# Mutating a minibinder against a DinB-like protein

The target is a DinB-like domain-containing protein from the Terrabacteria group: MTVDDLQTLVTDYNRGVAEVDSVIAAVPAALMDASIDGEWSPRMVIHHLADSETNSYVRLRRLLAEESGTTIQGYDEARWAKAPELGYESAPIEESLAVFRAVRAASSAVLARLSLEDFSRRGVHTDSGDYSLQDWLRIYAAHALEHADQIRRAATN

The starting binder has 85 residues: DREVRRLEAQLSSDNRRVVRRLLRLVRRLEDDDDDEEAIREAKRALFQFLRRAWDPDVSEEEQRTLRRLLRYVKRAFYRHGPFFD

Computed backbone of the complex, before any changes:
Amino acid sequence: MTVDDLQTLVTDYNRGVAEVDSVIAAVPAALMDASIDGEWSPRMVIHHLADSETNSYVRLRRLLAEESGTTIQGYDEARWAKAPELGYESAPIEESLAVFRAVRAASSAVLARLSLEDFSRRGVHTDSGDYSLQDWLRIYAAHALEHADQIRRAATN
Amino acid sequence: DREVRRLEAQLSSDNRRVVRRLLRLVRRLEDDDDDEEAIREAKRALFQFLRRAWDPDVSEEEQRTLRRLLRYVKRAFYRHGPFFD
């Protein structure tokens, strides 16, 4: 990982909340539950953002605070979305947005304290195997932006 | 589509093979979106592809091509409900 790559990825990570907020503000109320070609609705994507970001929160802190080779637990995103008690299909979005914003704020503060050397820290992901803080940043720098695009596509029908 | 084929043609044969494997997994999920083995394979293959797209031993031009392809492949998977973290 180069210093330029790190700067690009942190910039992308830090603009994720603004991008998500912008696309949600543009979703007409009638399209919050729209599903095109079996894709998840904006509502379902927003709840997934909260759950994915919460998992990212714990992963970041395990990579920094625990010994090399610590377990990074995977999860079944689709199964979580189908669990009726988690409310993906009908729950109001406000609590999930609050979680997403809080996680991003806290993790952005952590990232700002790191040096390039810290990004070589590693664990073992239960699905993917060897998993570094570089891998974490590459995933989550893109994640909010990609889901913002997904919401935008659903809202423009 | 044409853009995916154009980007794929710019890749080394090893990376082209990785992309073709991912596209076959998308088609399996089009046939059966509850195929747990295909979902698990897709997650591993996407993670390996992510690592190739940021590998300093790959040329900067090919890395950019891989990152563009990664976006297209992820969009195709979103139609079947798997989220990659």

The site combines target helices bearing Ile139, Tyr140, His143 and Glu146, a strand around Asp130, and loops containing Glu39 and Glu77. The binder meets it mainly through helices 3 and 4 and its C-terminal loop. All structures and outcomes here are computed by a prediction model, not measured in an assay.

## 1. Arginine 51 to isoleucine

Binder Arg51, on helix 3, forms salt bridges with target Asp130 and Asp135 and hydrogen-bonds to the Asp130 backbone. The modelled interaction gets much weaker, and the binder cannot be placed reliably. Isoleucine probably fails because it offers these aspartates neither charge nor a side-chain hydrogen bond.

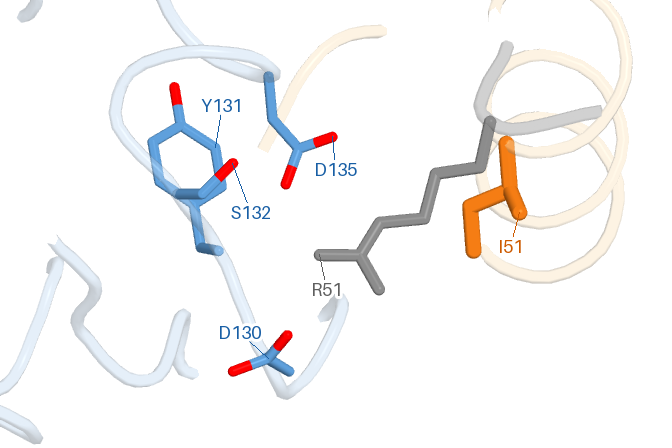
Arginine 51 (gray) to isoleucine (orange), overlaid on the earlier pose, with target Asp130 and Asp135 in blue. Only one of the repeated predictions is pictured each time, with dashes for its possible hydrogen bonds; a bond that most other predictions lack is treated as absent in the text.

## 2. Phenylalanine 83 to tyrosine, aspartate 85 to alanine

In the binder's tail, Phe83 grazes target Glu77. Binder Asp85 pairs with target Arg59 and makes backbone hydrogen bonds to Ser52, Glu77 and His143, but lies near Glu77's negative charge.

This design comes out ahead in the prediction and becomes the running best. Ala85 rests against target Tyr140 and His143, its backbone bonding to Ser52, Tyr75 and Glu77, while Tyr83 still makes little contact. Relief of charge repulsion may help, but neither mutation can be credited alone.

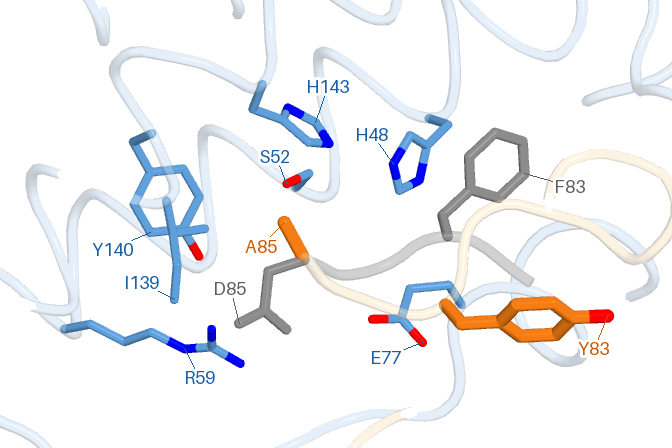
Phenylalanine 83 to tyrosine and aspartate 85 to alanine, with target Ser52, Glu77, Tyr140 and His143.

## 3. Phenylalanine 47 to alanine

Binder Phe47, on helix 3, lies across target Ser128, Tyr131, Asp135 and Ile139. The prediction is essentially unchanged, so phenylalanine stays. Alanine only brushes Ser128, but a new salt bridge between binder Lys43 and target Asp127 may compensate.

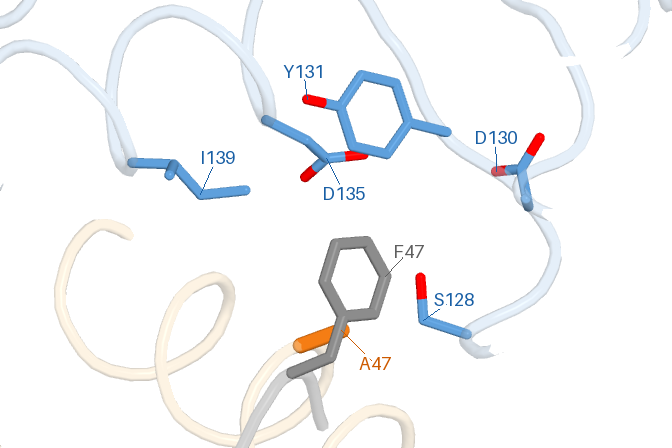
Phenylalanine 47 to alanine, with target Ser128, Tyr131 and Ile139.

## 4. Phenylalanine 47 to tyrosine, alanine 85 to leucine

Binder Phe47 covers the patch around target Tyr131, and Ala85 sits against target Tyr140 and His143. The double mutant is expected to be a much weaker binder. Tyr47 adds hydrogen bonds to target Asp135 and the Asp130 backbone, while Leu85 contacts target Ile139 and His143 with rearranged backbone bonds. This design alone cannot show which mutation is responsible.

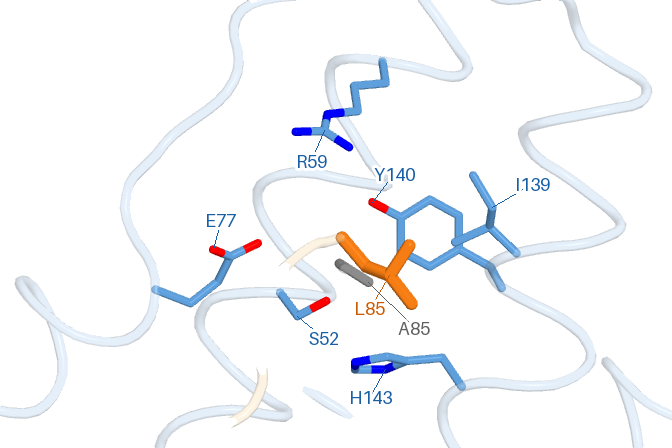
Alanine 85 to leucine, with target Ile139, Tyr140 and His143.

## 5. Alanine 85 to leucine

Here only binder Ala85 changes, the residue whose backbone bonds to target Ser52, Tyr75 and Glu77. The design comes out far behind in the prediction, so leucine alone is enough to do harm. All those bonds disappear, leaving a backbone bond to target Arg59 and contact with Ile139. The larger side chain probably keeps the terminus from seating.

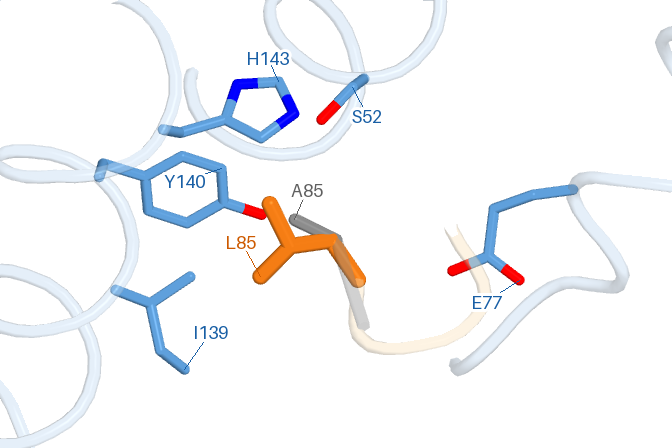
Alanine 85 to leucine, with target Ser52, Glu77 and Ile139.

## 6. Arginine 79 to histidine

Binder Arg79, on helix 4, leans on target Asp37. With histidine, the modelled interaction gets weaker. The ring touches both Asp37 and target Glu39, so lost contact does not explain it. A mostly neutral histidine may suit this acidic loop less well than arginine.

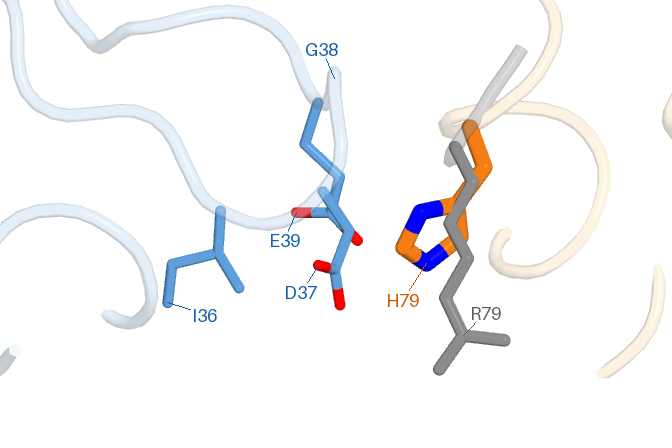
Arginine 79 to histidine, with target Asp37 and Glu39.

## 7. Phenylalanine 47 to tyrosine, phenylalanine 84 to tyrosine

Both binder rings, one on helix 3 and one in the tail, touch target Ile139. Adding a hydroxyl to each makes the modelled interaction much weaker. Tyr47 keeps only target Ser128 and Ile139, and Tyr84 trades Ile139 for a hydrogen bond to target Glu146. Binder Leu50 also loses Ile139, and binder Trp54 loses target Asp5 and Leu9. The hydrophobic packing seems disturbed, though neither mutation is isolated.

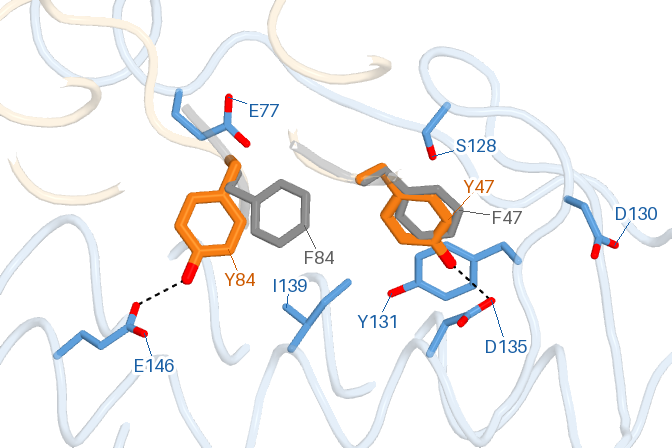
Phenylalanines 47 and 84 to tyrosine, with target Ser128, Ile139 and Glu146.

## 8. Phenylalanine 84 to aspartate

A carboxylate replaces the binder tail's ring against target Ile139. The result is expected to be a weaker binder. Asp84 gains a salt bridge to target Arg59 and a hydrogen bond to His125, but approaches the like charge of target Glu77. Repulsion and lost nonpolar contact plausibly outweigh the gains.

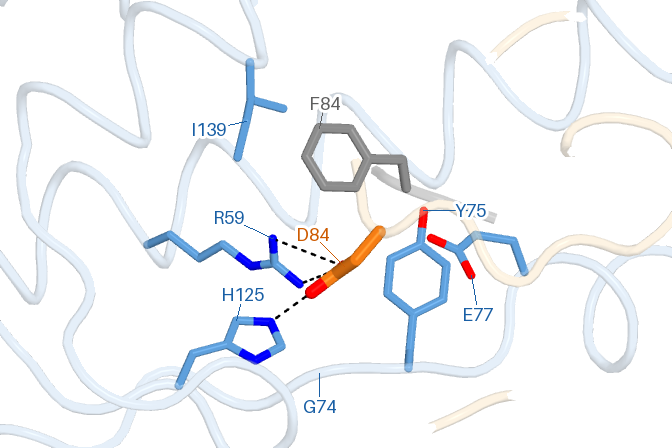
Phenylalanine 84 to aspartate, with target Arg59, Glu77, His125 and Ile139.

## 9. Alanine 85 to isoleucine

Binder Ala85, tucked against target Tyr140 and His143, takes a branched side chain. In the prediction, this design comes out behind. Ile85 touches target Ile139 but loses the backbone hydrogen bonds, and binder Phe84 leaves Ile139. As with leucine, bulk is the likely problem.

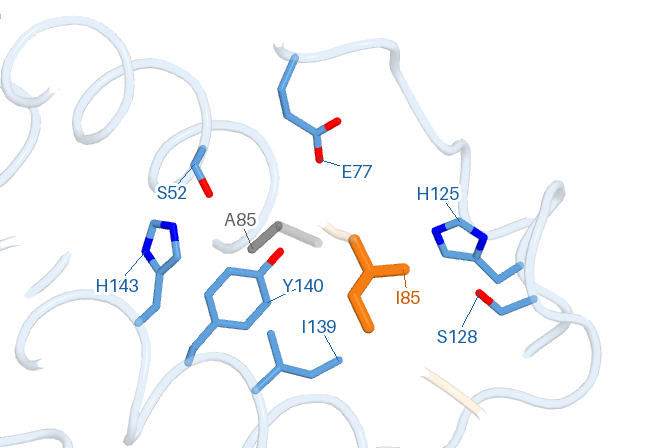
Alanine 85 to isoleucine, with target Ile139, Tyr140 and His143.

## 10. Tyrosine 78 to tryptophan

Binder Tyr78, on helix 4, contacts target Glu39, His147 and Gln150. The modelled interaction gets stronger, and Trp78 joins Tyr83 and Ala85 in the running best. Tryptophan keeps those contacts and adds target Glu146, while binder Tyr83 gains a hydrogen bond to the backbone of target Trp40. The broader ring probably covers this surface more fully.

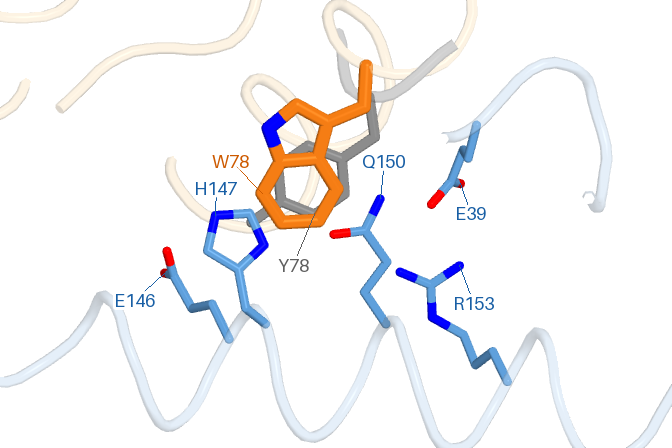
Tyrosine 78 to tryptophan, with target Glu39, Glu146, His147 and Gln150.

## 11. Arginine 20 to glutamate

Binder Arg20, on helix 2, has no consistent contact with the target. The design comes out about level in the prediction and is not carried forward. Glutamate finds no partner either, which probably explains why the charge matters so little.

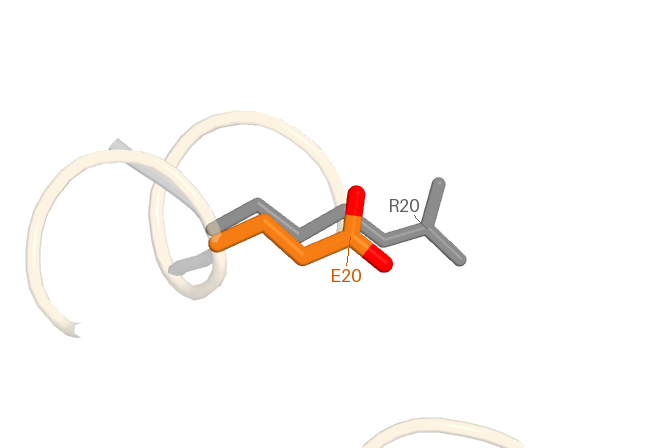
Arginine 20 to glutamate, with no target residue near enough to draw.

## 12. Lysine 74 to glutamate

Binder Lys74, on helix 4, forms a salt bridge with target Glu146. Reversing its charge is expected to give a much weaker binder. Glu74 now faces another acid, and binder Trp78 and Arg79 both lose contacts. Repulsion likely unsettles this part of helix 4.

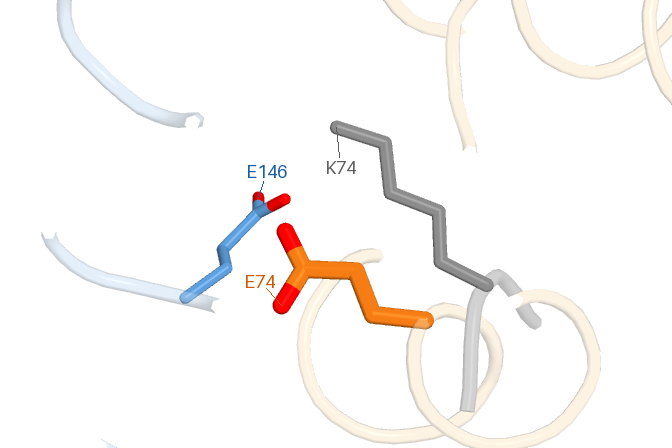
Lysine 74 to glutamate, with target Glu146.

## 13. Alanine 85 to lysine

Binder Ala85, whose backbone partners include the acidic target Glu77, becomes long and positive. The modelled interaction gets far weaker. Lys85 only skims target His48, Glu77 and His147, and binder Tyr83 loses its hydrogen bonds to target Trp40 and Gln150. Apparently a favorable charge cannot offset the extra size.

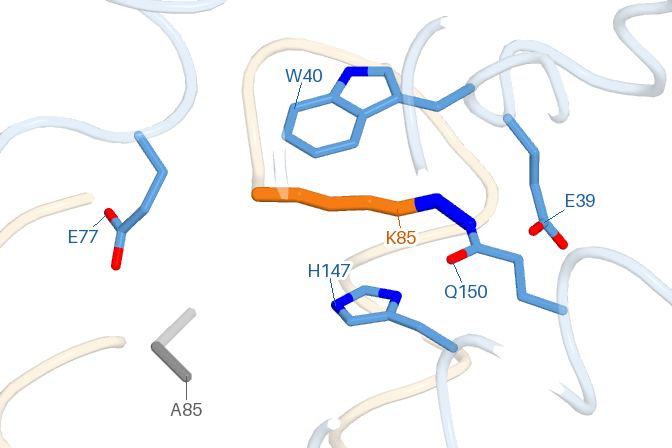
Alanine 85 to lysine, with the earlier binder overlaid on the new pose near target Trp40, Glu77 and His147.

## 14. Arginine 51 to proline

Binder Arg51 still bridges target Asp130 and Asp135 in the running best. Proline comes out far behind in the prediction. It makes no lasting contact, the binder shifts, and binder Trp78 and Tyr83 lose interactions. Proline may distort helix 3, but isoleucine also fares badly, pointing to the missing arginine as a shared cause.

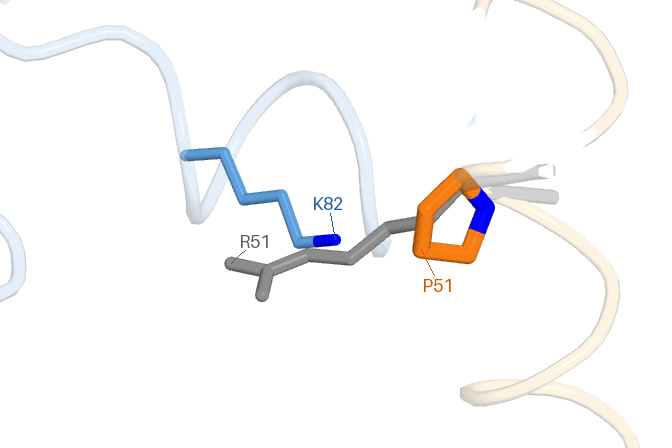
Arginine 51 to proline, with the earlier binder overlaid on the new pose and target Lys82 drawn.

## 15. Tryptophan 78 to threonine

Binder Trp78 spans target Glu39, Glu146, His147 and Gln150. With threonine, the design is expected to be a much weaker binder. Thr78 scarcely reaches target Glu39, Gln150 and Arg153, and binder Trp54 and Arg79 also lose contacts. The order of tryptophan, then tyrosine, then threonine suggests that ring area matters here.

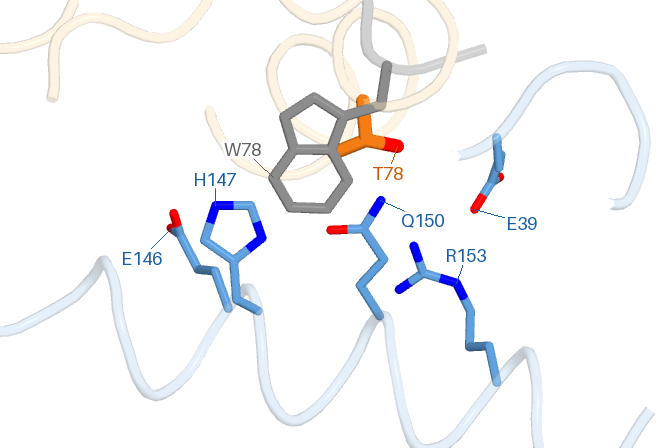
Tryptophan 78 to threonine, with target Glu39, Glu146, His147 and Gln150.

## What this target wants

The best design overall is design 10, which carries Trp78, Tyr83 and Ala85: DREVRRLEAQLSSDNRRVVRRLLRLVRRLEDDDDDEEAIREAKRALFQFLRRAWDPDVSEEEQRTLRRLLRYVKRAFWRHGPYFA

It comes out ahead of the starting binder in the prediction, and its interface is modelled with confidence.

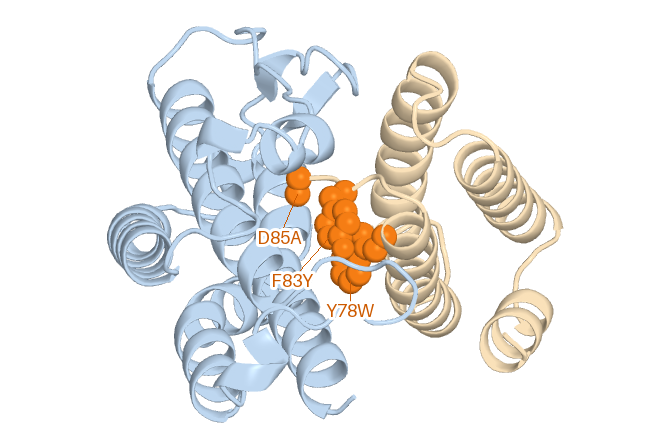
The final complex, target pale blue and binder pale orange, with the mutated side chains as orange spheres.

The predictions favor positive binder residues facing the target's acids: Arg51 at Asp130 and Asp135, Lys74 at Glu146, and Arg79 at Asp37. They also favor a large aromatic at binder position 78, phenylalanine at 84, and a small residue at 85 that lets the terminal backbone hydrogen-bond. Binder Tyr83 bonds to the target in the final model, although its own contribution is never isolated.

In the binder, the predictions argue against bulk at 85, acids at 74 or 84, a small side chain at 78, and losing Arg51. Position 47 tolerates alanine despite phenylalanine's extensive contacts, while tyrosine there appears only in double mutants that fall far behind.